The target is AmpR, an HTH-type transcriptional activator from Enterobacteriaceae.

Target sequence: MSKRLPPLNALRVFDAAARHLSFTRAAEELFVTQAAVSHQIKSLEDFLGLKLFRRRNRSLLLTEEGQSYFLDIKEIFFAINRRDA

Starting antibody Fv, numbered sequentially along each chain: VH: EVQLQESGAELVRPGTSVKMSCKAAGYTFSIYAMGWVKQRPGHGLEWIGDINLHNGNTNYNEKFKGKATLTADTSSSTAYMQLSSLTSEDSALYYCARGLISVPGLIDYWGQGTLVTVSA VL: DIVMTQSPASLSASVGETVTITCRASENIDDDLTWYQQKQGKSPQLLVYNADDLMEGVPSRFSGSGSGTQFSLKINSLQPEDFGSYYCQHYKRLPLTFGTGTKLEIK

In silico complex, binder last:
Amino acid sequence: MSKRLPPLNALRVFDAAARHLSFTRAAEELFVTQAAVSHQIKSLEDFLGLKLFRRRNRSLLLTEEGQSYFLDIKEIFFAINRRDA
Amino acid sequence: EVQLQESGAELVRPGTSVKMSCKAAGYTFSIYAMGWVKQRPGHGLEWIGDINLHNGNTNYNEKFKGKATLTADTSSSTAYMQLSSLTSEDSALYYCARGLISVPGLIDYWGQGTLVTVSA
Amino acid sequence: DIVMTQSPASLSASVGETVTITCRASENIDDDLTWYQQKQGKSPQLLVYNADDLMEGVPSRFSGSGSGTQFSLKINSLQPEDFGSYYCQHYKRLPLTFGTGTKLEIK
Repeated sequence: MSKRLPPLNALRVFDAAARHLSFTRAAEELFVTQAAVSHQIKSLEDFLGLKLFRRRNRSLLLTEEGQSYFLDIKEIFFAINRRDA
Repeated sequence: EVQLQESGAELVRPGTSVKMSCKAAGYTFSIYAMGWVKQRPGHGLEWIGDINLHNGNTNYNEKFKGKATLTADTSSSTAYMQLSSLTSEDSALYYCARGLISVPGLIDYWGQGTLVTVSA
Repeated sequence: DIVMTQSPASLSASVGETVTITCRASENIDDDLTWYQQKQGKSPQLLVYNADDLMEGVPSRFSGSGSGTQFSLKINSLQPEDFGSYYCQHYKRLPLTFGTGTKLEIK
């Protein structure tokens, strides 16, 4: 049985959020609302069973799981964009 | 607790090389980047370069290409910087500096610094 | 290279005063700016990232502001432990560069 894929649009959203450490700036890059970014990240975290971000006061930070997942996402996007193996 | 423990002070002669270490503890070494920063009185802080600890890729400030070589050993959680062809201009305090993998230039923890003194 | 210029270069102030130090970038860096504190004889410590996001454990009397090319770090009600040097740094693109530094001294 194939394993279920994560929500693919949420991976794009996670990539942007991790690079900015800001849902607002991620939303600006992706031309969506901050609420949409927040919802997509929550959906991804629910799918994975992991917290990828944490908040302290008003600051957004990656967890260690979030750092590790960012590396996985970059490998996936790199593989998709390759023309030859 | 995140710890970056740098190797001890070095007193060296011009024209030689020196290799310093930065041993990491309290976190997963290979999912971060490690940068190196030079501090001298009157010159402030200068970024030397960084190494991605996941894949070994390096970035160097052009000013330090040919001077600095960055390496790492993930099995010992240790990053290294070698400085070659030392001159008095290389006398400085050198920090290792942990960067986030998604934002490598965001330095969140610094080592205590390695003092290098180049003396004829 | 993006040139980061801080002002003032040094500043004397008393405990309980409020101070502001500034950092100017030679080109737009959006919000990609950190502030560090370096106490005498110690290594730098991260205070602020993304121009205005306070790092964990940093007292709320510190605040960052600005975007584009003009940035400020404000310290309300100075405490004895706040004296030292402050540096801004951008991370917009390589190479990373630091501001010229501001030394905050007790009056």

Every structure and binding outcome here is a computed prediction, and none has been measured.

We begin with heavy-chain I101D, in CDR-H3, where isoleucine rests against target L71. Taken on its own, this mutation appears to disfavor predicted binding severely. The variant has no reliable pose, so we cannot read its contacts, but burying a charge against leucine is probably costly. The starting Fv remains our working design.

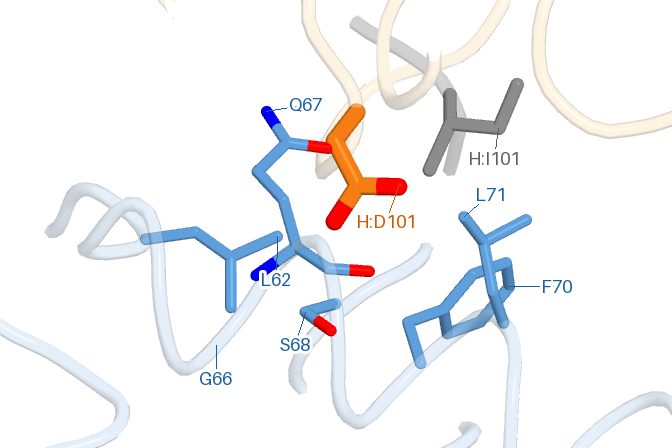
Heavy-chain I101D is laid onto the earlier pose near target Q67, F70 and L71, with the old side chain gray, the new one orange and target residues blue. The close-ups each come from a single predicted structure, whose polar contacts are dashed; the text goes by what most predictions agree on, which may be fewer bonds.

Next is light-chain D31L, in CDR-L1, where aspartate lies against target R25. The predicted effect on binding is favorable. Leucine touches the same arginine, so the contacts alone don't explain the gain, though it may suit the hydrocarbon stretch of that side chain. D31L joins the working design.

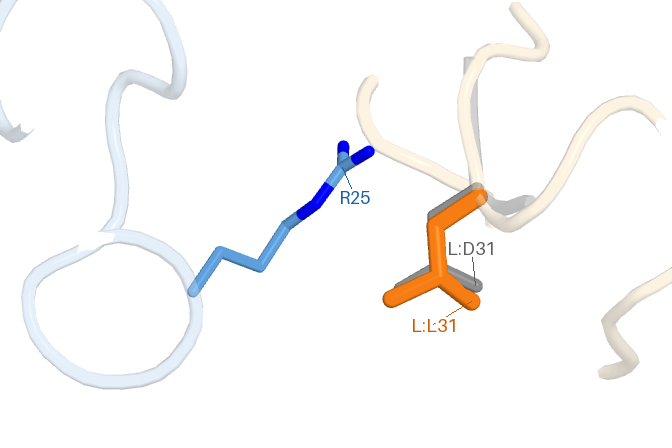
Light-chain D31L is shown with target R25.

Now take light-chain E56D, in CDR-L2. The glutamate forms salt bridges with target R54 and R56 and touches L61. Here the computed verdict is neutral. The shorter aspartate keeps only target R56 as a partner, suggesting that one salt bridge can suffice. We keep glutamate.

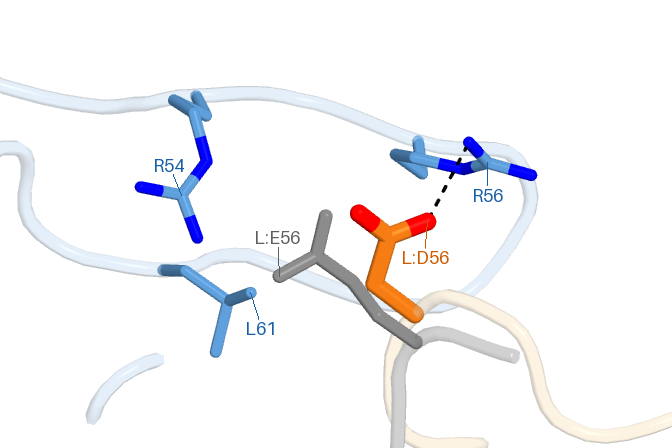
Light-chain E56D is shown with target R54, R56 and L61.

Round four is heavy-chain Y27R, in CDR-H1, where tyrosine only grazes target E64. By itself, the mutation appears binding-neutral in the prediction. Arginine finds no lasting partner, while its neighbors adjust: heavy-chain T28 trades its backbone hydrogen bond to target E64 for packing, heavy-chain Y32 gains a hydrogen bond to E64, and heavy-chain I31 reaches target S68. These shifts may cancel out. Tyrosine stays.

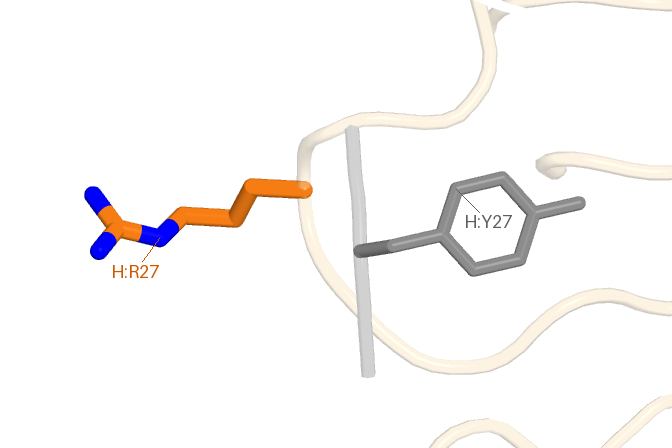
Heavy-chain Y27R is shown with the old binder laid onto the new pose and no target residue close enough to draw.

We turn to light-chain N50V, in CDR-L2. The asparagine hydrogen-bonds to target R25 and to the backbone of target H20 and L21. The modelled effect on binding is unfavorable. Valine only brushes those residues, and light-chain E56 loses touch with target L61. A hydrocarbon side chain cannot make the asparagine's hydrogen bonds, which likely explains the loss. We retain asparagine.

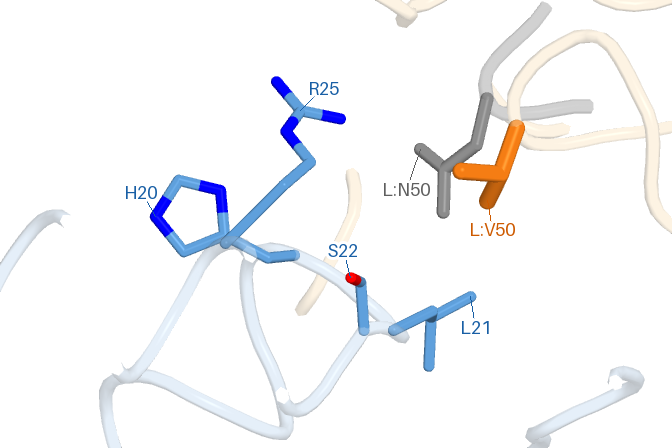
Light-chain N50V is shown with target H20, L21, S22 and R25.

Next door in the framework comes light-chain Y49R. The tyrosine sits against target L21, S59 and L61 and hydrogen-bonds to the backbone of L60. For this mutation, the predicted verdict is neutral. Arginine preserves the L21 contact and the L60 bond, which may be enough. It gives up the other two contacts, while light-chain N50 loses its bond to target L21 and light-chain E56 its contact with target L61. We stay with tyrosine.

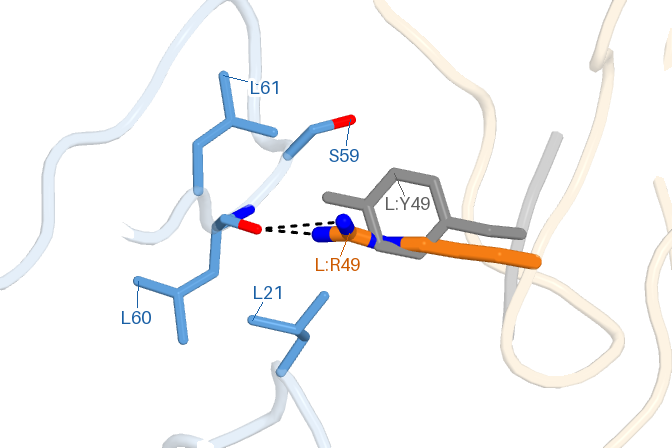
Light-chain Y49R is shown with target L21, S59, L60 and L61.

Round seven tries heavy-chain Y27A, at the tyrosine that skims target E64. Considered alone, it appears to leave predicted binding about level. Alanine also skims E64, heavy-chain I31 picks up target S68, and heavy-chain Y32 hydrogen-bonds to target E64 and Q67. Since three very different side chains fare alike, this position probably contributes little directly. The working design is unchanged.

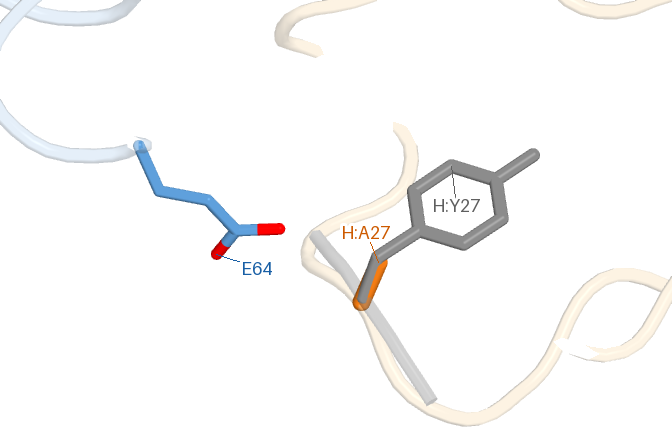
Heavy-chain Y27A is shown with target E64.

Now consider light-chain D53Y, in CDR-L2, where aspartate makes only glancing contact with target L21 and S59. Its computed effect on binding is favorable. Tyrosine hydrogen-bonds to target S22 and settles against S22, R58 and S59. The larger side chain seems to fill space that aspartate left unused. We carry D53Y forward alongside D31L.

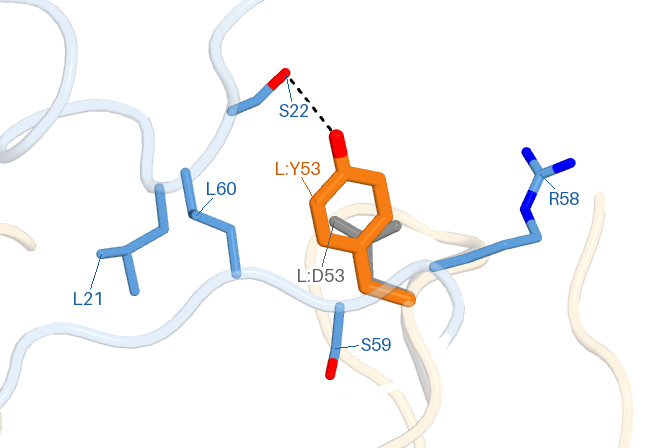
Light-chain D53Y is shown with target L21, S22, R58, S59 and L60.

Back in CDR-H3 we have heavy-chain V103I, where valine nestles against target R19 and L21. The predicted verdict on binding is unfavorable. Isoleucine keeps both contacts and adds target H20, so touching more residues is no guarantee of improvement. Perhaps the extra carbon crowds an already snug site. Valine stays.

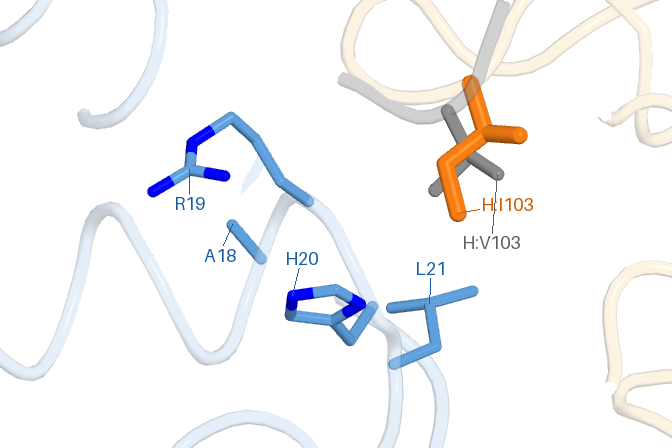
Heavy-chain V103I is shown with target A18, R19, H20 and L21.

Round ten is heavy-chain H54Y, in CDR-H2, where histidine leans on target L71. On its own, this appears neutral for modelled binding. Tyrosine holds the L71 contact and adds a hydrogen bond to target E75. If that bond is exposed, it may offer little over bonding with water. We keep histidine.

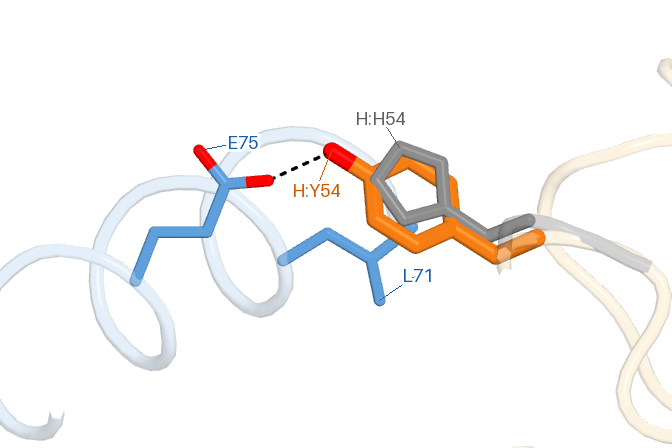
Heavy-chain H54Y is shown with target L71 and E75.

Then comes heavy-chain S102R, in CDR-H3. The serine touches target A18 and F70 and hydrogen-bonds to the A18 backbone. The predicted effect on binding is strongly unfavorable. Arginine leaves A18 and lies against target F70 and K74, while heavy-chain V103 loses target L21. Placing a positive charge beside lysine and disturbing the neighboring valine are both plausible causes. Serine remains.

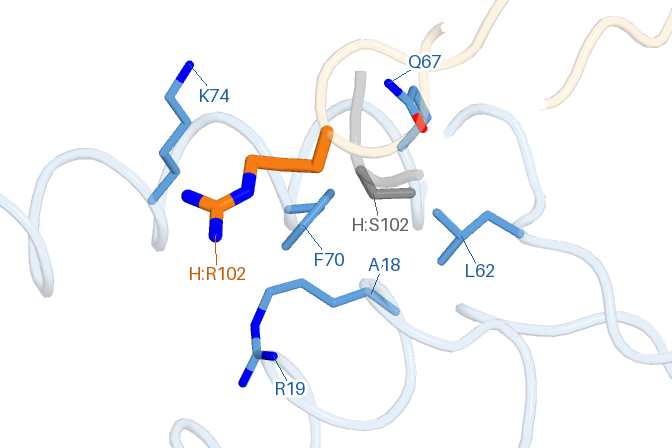
Heavy-chain S102R is shown with target A18, R19, F70 and K74.

We move to light-chain L54F, in CDR-L2, where leucine hardly reaches target S59. Looking at this mutation, the computed verdict is favorable. Phenylalanine rests against target R58, and their backbones form a hydrogen bond. The backbones of light-chain V58, P59 and F62 also gain hydrogen bonds to that arginine. Light-chain Y49 lets go of target S59 and light-chain Y53 of target R58, but anchoring the arginine this way seems to more than compensate. L54F enters the working design.

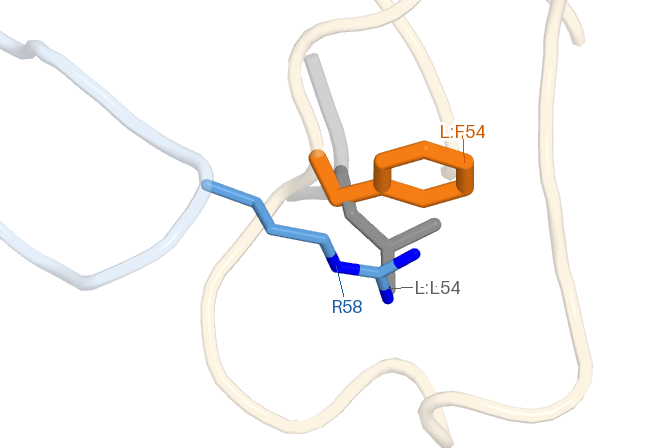
Light-chain L54F is shown with target R58.

Round thirteen is light-chain Y49F. The tyrosine now touches target L21 and L61 and still bonds to the L60 backbone. In isolation, the mutation appears to make little difference to predicted binding. Phenylalanine keeps both leucine contacts but lacks the hydroxyl for that bond. Meanwhile, the light-chain F54 backbone bonds to target S59, and light-chain E56 packs against target R54. Together with Y49R, this suggests that either the ring or the hydrogen bond can be spared. We keep tyrosine.

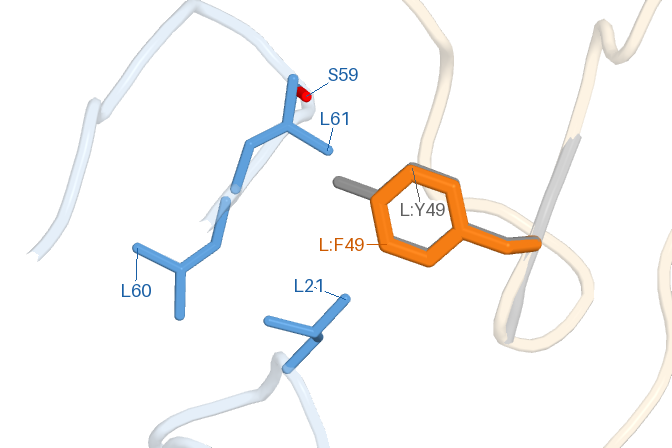
Light-chain Y49F is shown with target L21, S59, L60 and L61.

Next is heavy-chain I31H, in CDR-H1. The isoleucine contacts target E64, Q67 and L71, and its backbone bonds to Q67. The modelled effect on binding is essentially nil. Histidine lies against target S68 and L71. Heavy-chain T28 loses its hydrogen bonds to target E64, but heavy-chain Y32 takes up that partner, and light-chain Y49 bonds to target S59. The exchanges seem to balance, and isoleucine stays.

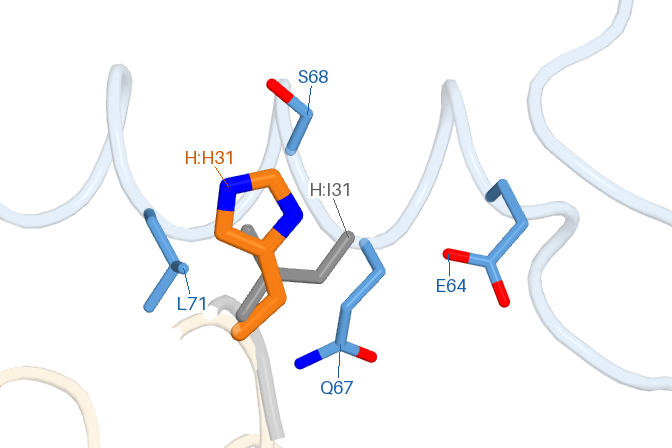
Heavy-chain I31H is shown with target E64, Q67, S68 and L71.

Now take heavy-chain S102M, at the serine that touches target F70 and bonds to the A18 backbone. The predicted verdict here is neutral. Methionine gives up A18 and lies against target L62, Q67 and F70, while heavy-chain Y32 gains hydrogen bonds to target E64 and Q67. Nonpolar packing may make up for the lost bond, so the trouble with arginine was probably more than length alone. We keep serine.

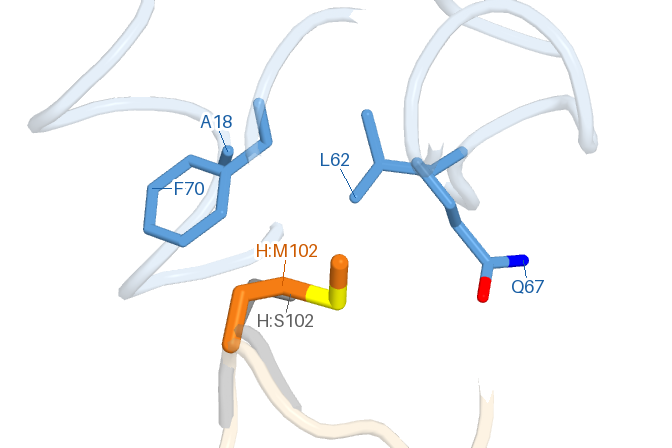
Heavy-chain S102M is shown with target A18, L62, Q67 and F70.

The best design overall carries light-chain D31L+D53Y+L54F. Its modelled interface is confident, and it is predicted to bind far better than the starting Fv.

Its sequence is: VH: EVQLQESGAELVRPGTSVKMSCKAAGYTFSIYAMGWVKQRPGHGLEWIGDINLHNGNTNYNEKFKGKATLTADTSSSTAYMQLSSLTSEDSALYYCARGLISVPGLIDYWGQGTLVTVSA VL: DIVMTQSPASLSASVGETVTITCRASENIDLDLTWYQQKQGKSPQLLVYNADYFMEGVPSRFSGSGSGTQFSLKINSLQPEDFGSYYCQHYKRLPLTFGTGTKLEIK

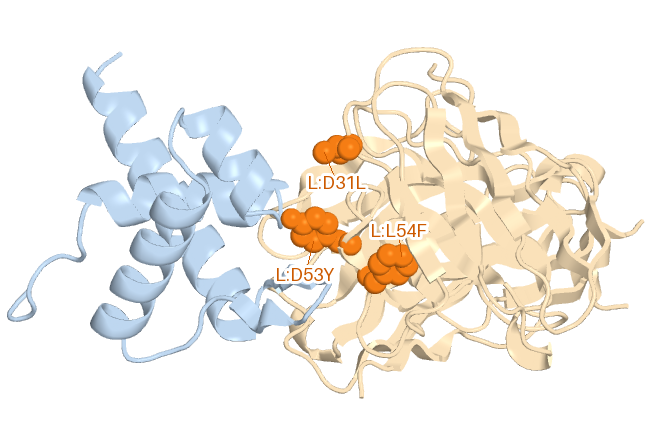
The whole final complex is shown with the target pale blue, the binder pale orange and the side chains that differ from the start as orange spheres.

So what does this target want? On the heavy chain, the predictions favor hydrophobic I101 against target L71, compact V103 against target R19 and L21, and an uncharged residue at 102, serine or methionine, beside target F70. Heavy-chain positions 27, 31 and 54 tolerate the substitutions tried, without gain.

On the light chain, they favor the hydrogen-bonding N50 at target H20, L21 and R25, and leucine at 31 against target R25, which also forms a salt bridge with light-chain D32. They favor aromatics at light-chain 53 and 54, tyrosine by target S22 and phenylalanine by target R58. Either acid serves at light-chain 56, facing target R56, and tyrosine, phenylalanine or arginine at light-chain 49, against target L21.

Above all, the predictions argue against aspartate at heavy-chain 101 and arginine at heavy-chain 102, followed by extra bulk at heavy-chain 103 and the loss of hydrogen bonding at light-chain 50.